# Side-chain changes in a minibinder against an Amycolatopsis glyoxalase

The target was a glyoxalase from Amycolatopsis.

Target sequence: MTILKTYARLWADDLDGTLPVLRELTGEEPHLRLAFERVELGAIGDFLVIAGPAAERAKYAHASATVLVDDLDEAEATLEASGATITTAKTAGPTGRFLYARHAGGAEAEYVEWTPDLVRRILG

Starting binder sequence: MREEIREAFREEVGYEELDDDEQEEFERMFAEAMAAVGDQPPTLNTLYYFALQIEDFLRRRRRRHQ

Co-folded model of the target and the binder:
């Protein structure tokens, strides 16, 4: 099992207010910028910015990271063996599979295995 | 919930500015998107998927208008 990318989640009021400093810090342009309803997502370097009104982005505030893996079954086995709690069971959908796990001490992260096409589309 | 998601899709594509054929394409895209997600609770993965469907729809429309 390999971690392909780890995103630190950041929350913001709006994406255009946050991306300029992240461009300067990372030296990169965003490789993902999507919007739906009142929430925007921007991925740049190792940051995933979740932007929008506080009430809307709070829906995603329970997890601090998104960890992209190449084998979610192996990741799940490792998490369970380490004593982490699976808080959202492994779920398949049109983008791939994902789960959420809470580590000892309370930190929660999404572990996701995207479809190969989506990996290519987003990470190149 | 389905109707709230439909309204969000409509806003993102500018539904009232679409011609009749584009509106039919929109309804097909929306129906396919809802079928693909099923009864999944809303997550970032659902949001990714919806945003990508909308982006692809708008890209097809831009190509037709070039």
């Amino acid at each position: 099992m390999t971690i392909l990318k780890t995103y630190a989640r950041l929350w913001a009021d709006d994406l255009d207010g946050t991306l300029p400093v992240l461009r300067e810090l990372t030296g990169e342009e965003p490789h993902l910028r999507l919007a739906f309803e009142r929430v925007e997502l921007g991925a740049i370097g190792d940051f995933l910015v979740i932007a929008g009104p506080a009430a809307e982005r709070a829906k995603y505030a329970h997890a601090s990271a998104t960890v992209l893996v190449d084998d979610l079954d192996e990741a799940e086995a490792t998490l369970e063996a380490s004593g982490a709690t699976i808080t959202t069971a492994k779920t398949a959908g049109p983008t791939g599979r994902f789960l959420y796990a809470r580590h000892a001490g309370g930190a929660e992260a999404e572990y996701v295995e995207w479809t190969p096409d989506l990996v290519r589309r987003i990470l190149g | 919930m389905r109707e709230e998601i439909r309204e969000a899709f409509r806003e993102e594509v500018g539904y009232e500015e679409l011609d009749d054929d584009e509106q039919e394409e929109f309804e097909r895209m929306f129906a396919e998107a809802m079928a693909a997600v099923g009864d999944q609770p809303p997550t970032l993965n659902t949001l990714y998927y919806f945003a990508l469907q909308i982006e692809d729809f708008l890209r097809r429309r831009r190509r037709r208008h070039q």

Nothing was measured in the laboratory: all structures were computed, and every effect was judged from the predicted interface.

## 1. A51D

The first variant, A51D in the binder's third helix, came out behind the starting design in the prediction. Ala51 had rested against the target's Leu34, whereas the aspartate variant could not be placed reliably on the target. A carboxylate is costly to strip of water, and this nonpolar surface probably offered nothing in return.

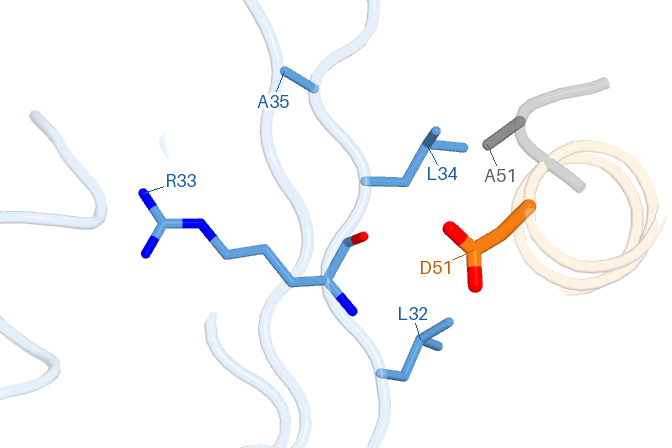
A51D is shown near target residues Leu32, Arg33, Leu34 and Ala35, with the old side chain gray, the new one orange and the target's residues blue. Here and below, any dashes link polar atoms that lie close in one sampled model; a bond that most other predictions lack is treated as absent in the text.

## 2. P42I

The change P42I, in the loop before helix 3, produced a large predicted gain and became the incumbent. Pro42 had made no consistent contact, but isoleucine lay against the target's Phe36, plausibly extending the hydrophobic cover of that ring. Elsewhere, the binder's Glu12 came to touch the target's Ala35, while the binder's Asn45 lost its hydrogen bond to target Glu110.

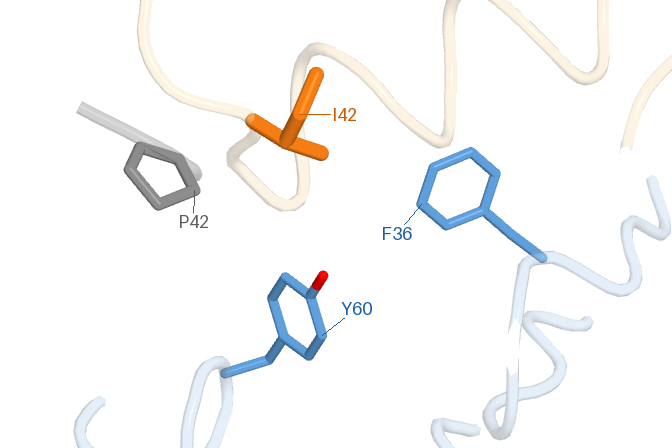
P42I is shown with the target's Phe36 and Tyr60.

## 3. L44R and Y49W

With L44R and Y49W together in helix 3, the modelled interface deteriorated sharply. Leu44 had nestled among the target's Arg9, Leu48, Ile50 and Tyr60, and Tyr49 had covered its Pro94 and Thr95. No dependable binding geometry emerged for the variant. Arginine would bring positive charge into a largely nonpolar site near Arg9, and tryptophan might crowd the target loop, but the effects could not be separated.

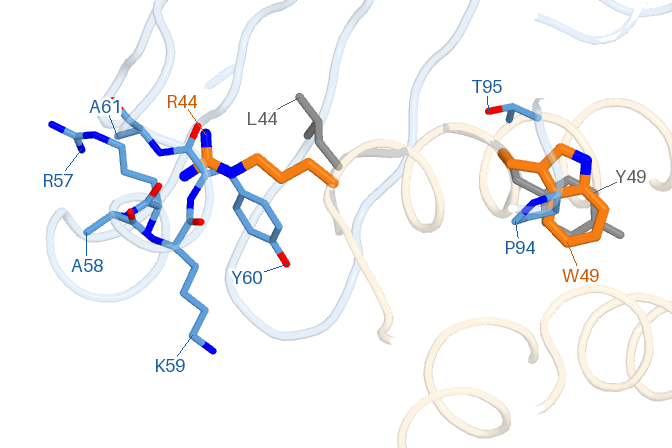
L44R and Y49W are shown with the variant laid onto the earlier design's pose, beside target residues Arg57 to Ala61, Pro94 and Thr95.

## 4. D56E

D56E, further along helix 3, was predicted to be neutral. Asp56 had formed a salt bridge with the target's Arg121, which the longer glutamate only grazed. The binder's Leu44 and Phe50 also lost contact with the target's Leu48 and Phe36, respectively. The salt bridge therefore seemed dispensable, at least with the negative charge retained. The incumbent kept its aspartate.

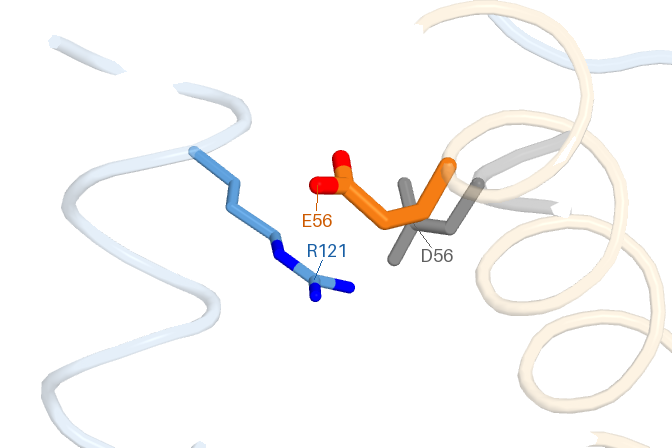
D56E is shown with the target's Arg121.

## 5. L47E and Y48K

The variant combining L47E and Y48K in helix 3 ranked far lower than the incumbent. Leu47 had sat against the target's Leu34, Phe36 and Tyr60. Tyr48 had hydrogen-bonded to the target's Tyr7 and lain among that residue, Leu32, Leu41, Leu48 and Trp114. After the changes, the binder's placement became uncertain. Burying charges on this hydrophobic face was the likely penalty, although neither change was tested alone.

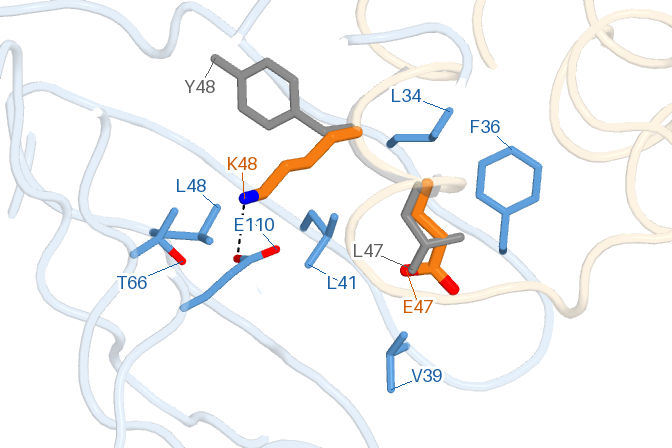
L47E and Y48K are shown with the target's Leu34, Phe36, Val39, Leu41, Leu48, Thr66 and Glu110.

## 6. I42T

I42T, in the binder's loop, brought a predicted loss, and Ile42 stayed. Threonine still touched the target's Phe36, so the contact partner alone did not account for the difference. Both side chains are β-branched, but threonine is smaller and carries a hydroxyl, and it presumably buried the ring less well.

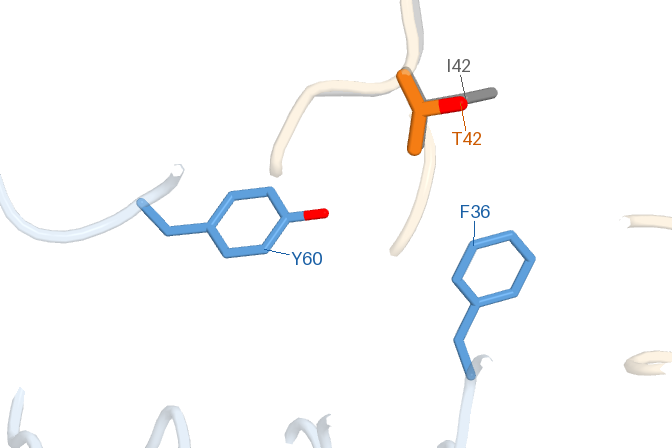
I42T is shown with the target's Phe36 and Tyr60.

## 7. L47Y and Y49L

Together, the helix 3 changes L47Y and Y49L were predicted to be strongly deleterious, leaving no trustworthy model of the complex. Tyrosine may have been too bulky for the space Leu47 filled among the target's Leu34, Phe36 and Tyr60. Leucine, meanwhile, lacked the flat ring that Tyr49 had presented to target Pro94 and Thr95. Either change, or both, could have been responsible.

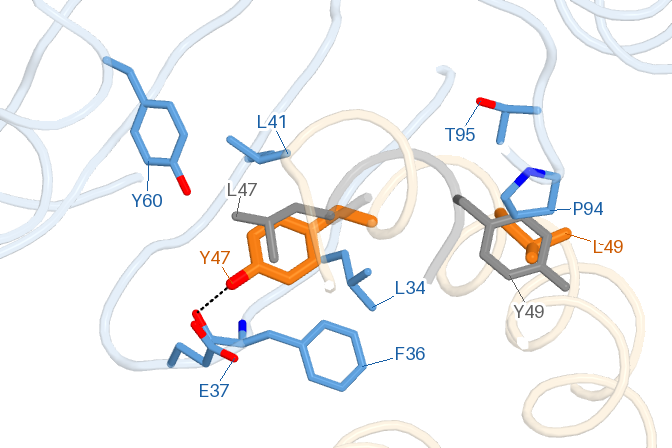
L47Y and Y49L are shown with the target's Leu34, Phe36, Glu37, Leu41, Tyr60, Pro94 and Thr95.

## 8. A8S, L52G and E55P

A variant carrying A8S in helix 1, with L52G and E55P in helix 3, came out far behind in the prediction. Ala8 had touched the target's Phe36, Leu52 had lain against its Leu32, Leu118 and Arg121, and Glu55 had only brushed Leu32 and Arg121. The variant's position on the target was poorly defined. Glycine removed a hydrophobic side chain, and both glycine and proline tend to destabilize helices, so packing and fold may have suffered together. The serine's share was unknown.

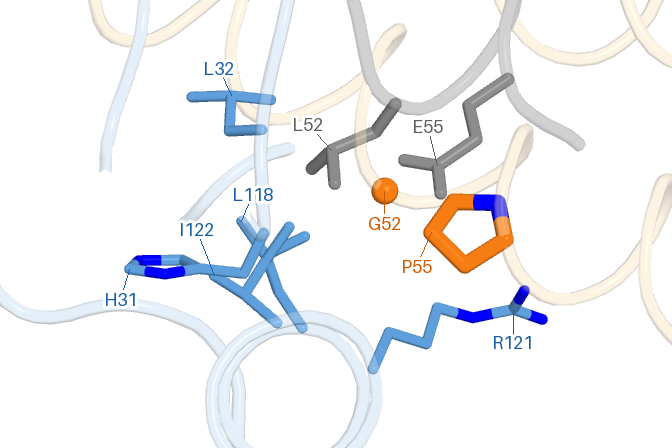
L52G and E55P are shown with the target's His31, Leu32, Leu118, Arg121 and Ile122.

## 9. A36V

A36V, in the binder's second helix, left the ranking essentially unchanged and was not retained. Valine settled against the target's Pro94, which alanine had scarcely reached. Other contacts were reshuffled: the binder's Asn45 gained a hydrogen bond to the backbone of target Thr95, while the binder's Gln40 lost one to that of target Ala92. Gains and losses may simply have cancelled.

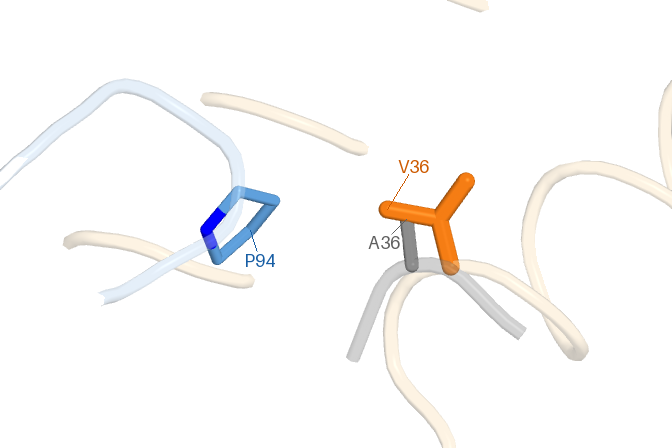
A36V is shown with the target's Pro94.

## 10. N45D and Y49F

The modelled interface improved with N45D and Y49F in helix 3, and both passed into the new incumbent. Phenylalanine preserved the tyrosine's contacts with the target's Pro94 and Thr95. Asp45 still touched target Phe98, but it lost the asparagine's packing and hydrogen bond with Thr95 and placed a negative charge near the target's Glu110. The binder's Glu55 gained contact with target Leu32. These contacts did not readily explain the gain or assign it to either change.

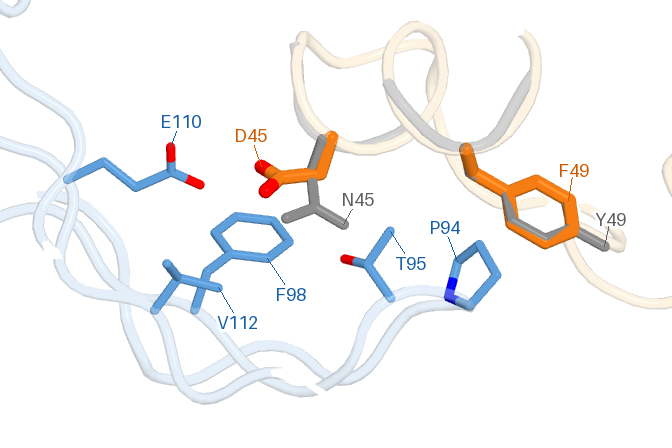
N45D and Y49F are shown with the target's Pro94, Thr95, Phe98, Glu110 and Val112.

## 11. Y48M

On its own, Y48M in helix 3 ranked lower than the incumbent. Methionine kept contact with the target's Leu32 and Leu48, but no longer reached its Tyr7 or Trp114, and the hydrogen bond to Tyr7 disappeared. In these surroundings, the slimmer side chain probably filled the site less completely. The incumbent kept its tyrosine.

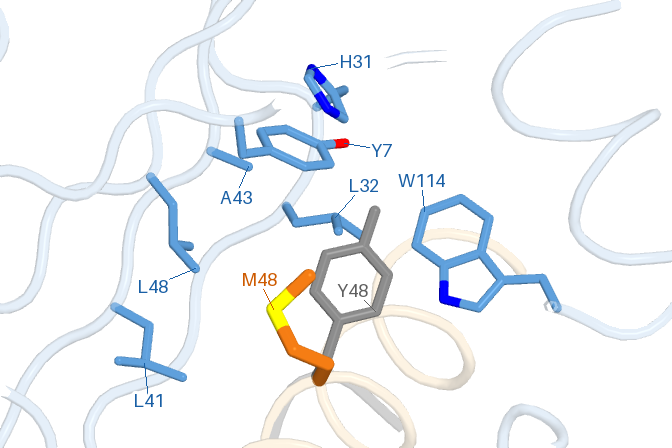
Y48M is shown with the target's Tyr7, His31, Leu32, Leu41, Ala43, Leu48 and Trp114.

## 12. E12N, Y48M and L52I

Combining E12N in helix 1 with Y48M and L52I in helix 3 gave a large predicted gain, and all were carried forward. Asn12 preserved the glutamate's contact with the target's Leu34 and its hydrogen bond to the Ala35 backbone, and now also rested against Ala35. Met48 touched only target Leu48. Ile52 retained the target's Leu32 and Leu118, exchanging Arg121 for Trp114 and Ile122. The binder's Asp45 also formed hydrogen bonds with target Thr95, and the binder's Val37 met target Pro94.

Since Y48M alone had lost ground, the benefit probably arose from the other changes or from their interplay with it. Isoleucine may have taken over the packing against Trp114 that tyrosine vacated, while asparagine removed a charge beside a hydrophobic strand. Neither explanation was tested in isolation.

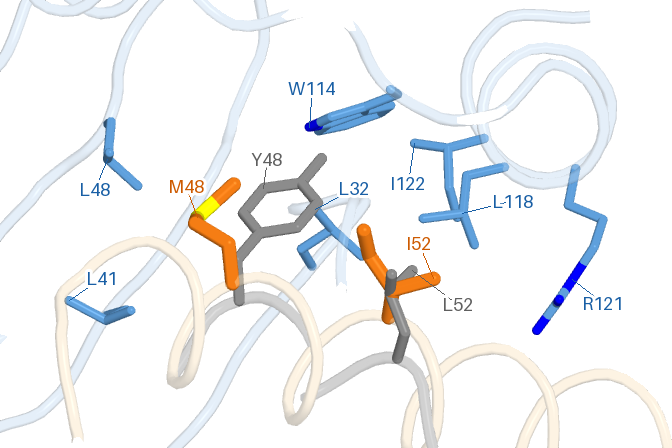
Y48M and L52I are shown with the target's Leu32, Leu41, Leu48, Trp114, Leu118, Arg121 and Ile122.

## 13. I42V and L47F

I42V in the loop and L47F in helix 3 together caused a large predicted loss. Val42 still touched the target's Phe36, and Phe47 kept the leucine's partners, target Leu34, Phe36, Leu41 and Tyr60, while adding Val39. However, the binder's Asn12, Leu44 and Phe50 lost contact with the target's Ala35, Leu41 and Leu34, respectively. The ring may have displaced its neighbours, as would fit the earlier tyrosine variant, although the shorter valine could also have contributed.

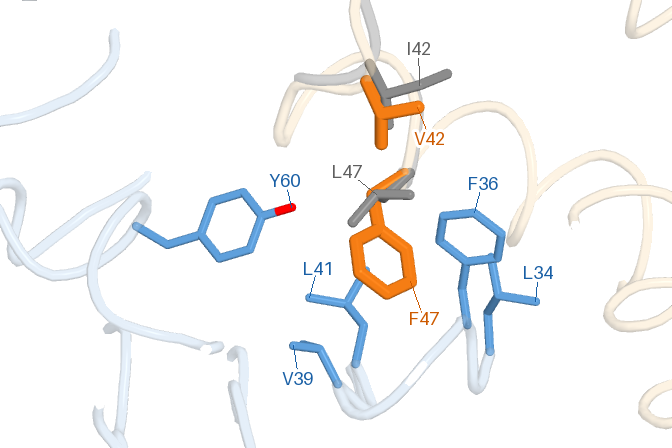
I42V and L47F are shown with the target's Leu34, Phe36, Val39, Leu41 and Tyr60.

## 14. A8E and R59P

The pairing of A8E in helix 1 with R59P in helix 3 came out behind in the prediction. Glu8 stayed against the target's Phe36 and added a hydrogen bond to the backbone of its Glu37. Pro59 made no lasting contact, forfeiting the arginine's hydrogen bond to the backbone of target Arg121, and the binder's Asn12 left target Leu34. Proline may have distorted the helix, but an acid close to Glu37 was also a possible liability.

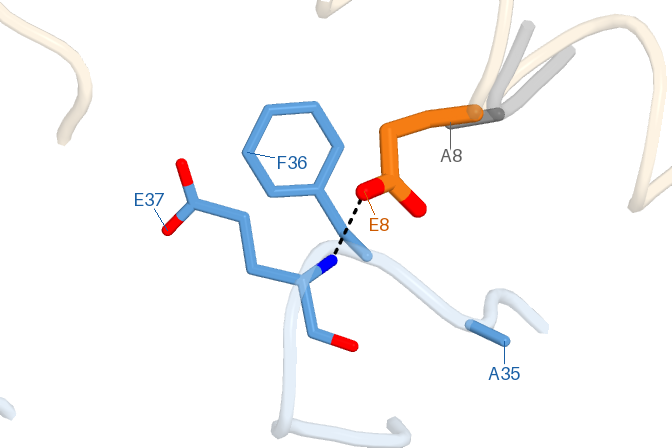
A8E is shown with the target's Ala35, Phe36 and Glu37.

## 15. M48W

M48W in helix 3 was predicted to be deleterious, and methionine remained. Whereas Met48 had touched only the target's Leu48, tryptophan also reached its Tyr7, Leu32, Ala43 and Trp114. Yet the binder's Ile52 lost Trp114, and its Phe50 lost target Phe36. The indole may have competed with Ile52 for space, so that broader contact at one position came at the expense of the overall fit.

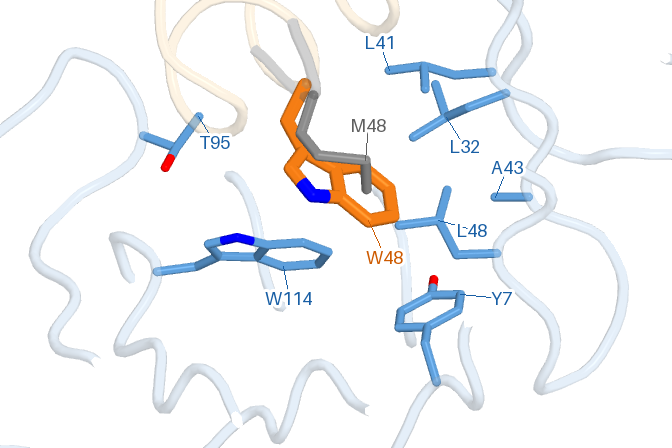
M48W is shown with the target's Tyr7, Leu32, Leu41, Ala43, Leu48, Thr95 and Trp114.

## 16. T46N and F50A

When T46N and F50A were introduced into helix 3, the modelled interface deteriorated. Asn46 lay against the target's Pro94, which threonine had only skimmed. Ala50 kept contact with target Leu34 but fell short of Phe36, and the binder's Asp45 lost its hydrogen bond to the backbone of target Thr95. Removing the large nonpolar ring was a plausible cause, though the asparagine could not be excluded.

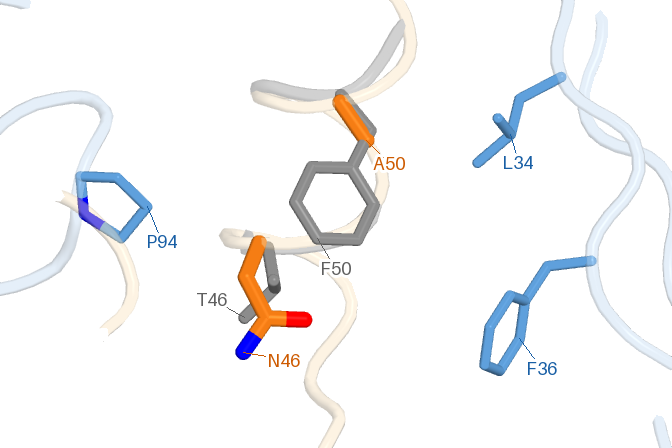
T46N and F50A are shown with the target's Leu34, Phe36 and Pro94.

## 17. D45N, F49L and I52V

The helix 3 variant with D45N, F49L and I52V ranked lower. Asn45 hydrogen-bonded to the target's Glu110 and Trp114, giving up the aspartate's bonds to Thr95 and its contact with Phe98. Leu49 kept target Thr95 but lost Pro94, and Val52 exchanged target Trp114 for Arg121. Relieving the apparent repulsion with Glu110 was thus insufficient to offset the rest. The smaller side chains at 49 and 52 may have loosened the packing, but their individual effects remained unresolved.

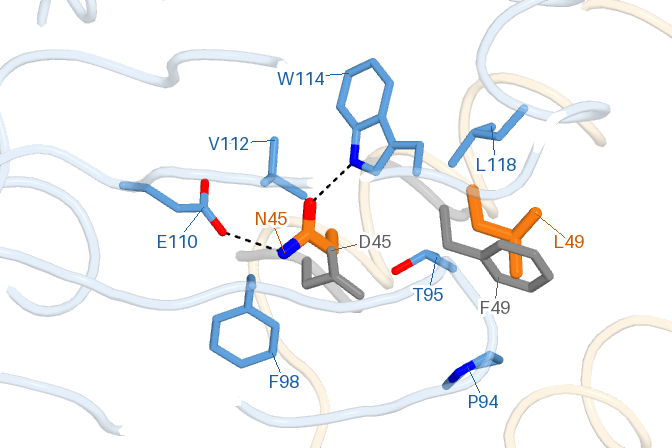
D45N and F49L are shown with the target's Pro94, Thr95, Phe98, Glu110, Val112, Trp114 and Leu118.

## 18. F49Y

Restoring tyrosine in helix 3 through F49Y made no appreciable difference in the prediction, and Phe49 stayed. The ring still covered the target's Pro94, although contact with Thr95 lapsed, as did that between the binder's Phe50 and target Phe36. The hydroxyl appeared to matter little. This hinted that N45D had contributed more to their earlier joint gain, although the surrounding sequence had since changed.

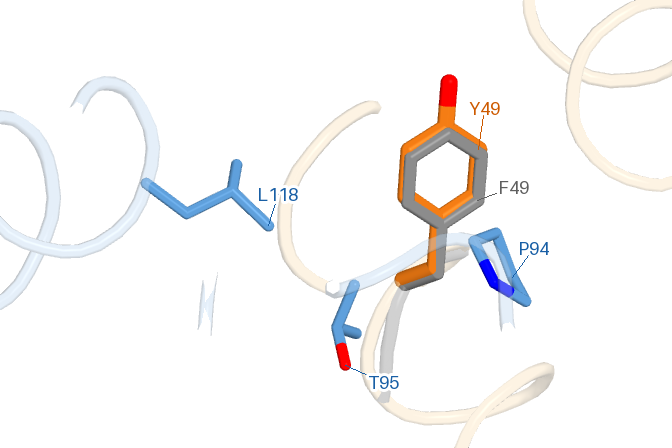
F49Y is shown with the target's Pro94, Thr95 and Leu118.

## 19. T46V

T46V in helix 3 ranked level with the incumbent and was not adopted. Replacing the hydroxyl with a methyl group turned a glancing contact with the target's Pro94 into a closer one. As with A36V, extra nonpolar contact at the edge of this loop seemed to add little.

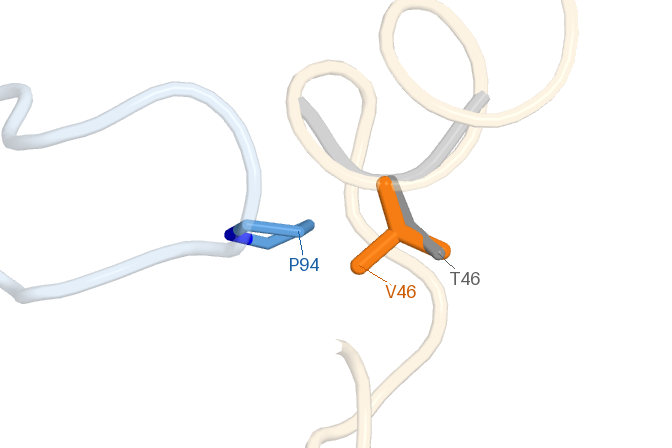
T46V is shown with the target's Pro94.

## What the predictions favored at this target

The best design was variant 12, which carried E12N, P42I, N45D, Y48M, Y49F and L52I. It ranked far higher than the start, and its interface was predicted with confidence.

Final binder sequence: MREEIREAFRENVGYEELDDDEQEEFERMFAEAMAAVGDQPITLDTLMFFAIQIEDFLRRRRRRHQ

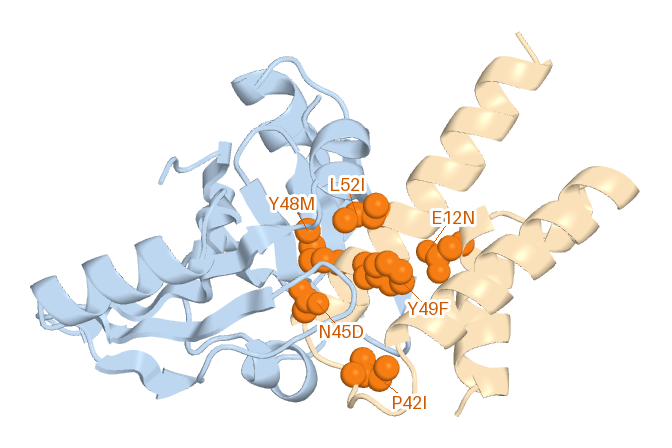
The whole final complex is shown with the target pale blue, the binder pale orange and the side chains that differ from the start as orange spheres.

The predictions favored a closely fitted hydrophobic face on helix 3, supported by helix 1 and the loop at position 42. The binder's Ile5, Ala8, Ile42, Leu47 and Phe50 surrounded the target's Phe36, while its Leu44 and Leu47 covered target Leu41 and Tyr60. Isoleucine at 42 had the clearest individual support, outranking both proline and threonine. Binder positions 48 and 52 were best treated as a pair: methionine, disfavored alone, belonged to the best design alongside an isoleucine that reached the target's Leu32, Trp114, Leu118 and Ile122. At binder position 49, either phenylalanine or tyrosine suited target Pro94.

The favored polar residues were the binder's Asn12, bonded to the backbone of target Ala35, and its Asp45, bonded to target Thr95, although both were gained in combination with other changes. The salt bridge to the target's Arg121 and further packing on its Pro94 appeared to matter less.

The predictions disfavored aspartate at binder position 51 and tryptophan at 48. With less certainty, because the changes came in groups, they also argued against charges at 44, 47 and 48, aromatic rings at 47, smaller side chains at 49, 50 and 52, and glycine or proline within helix 3.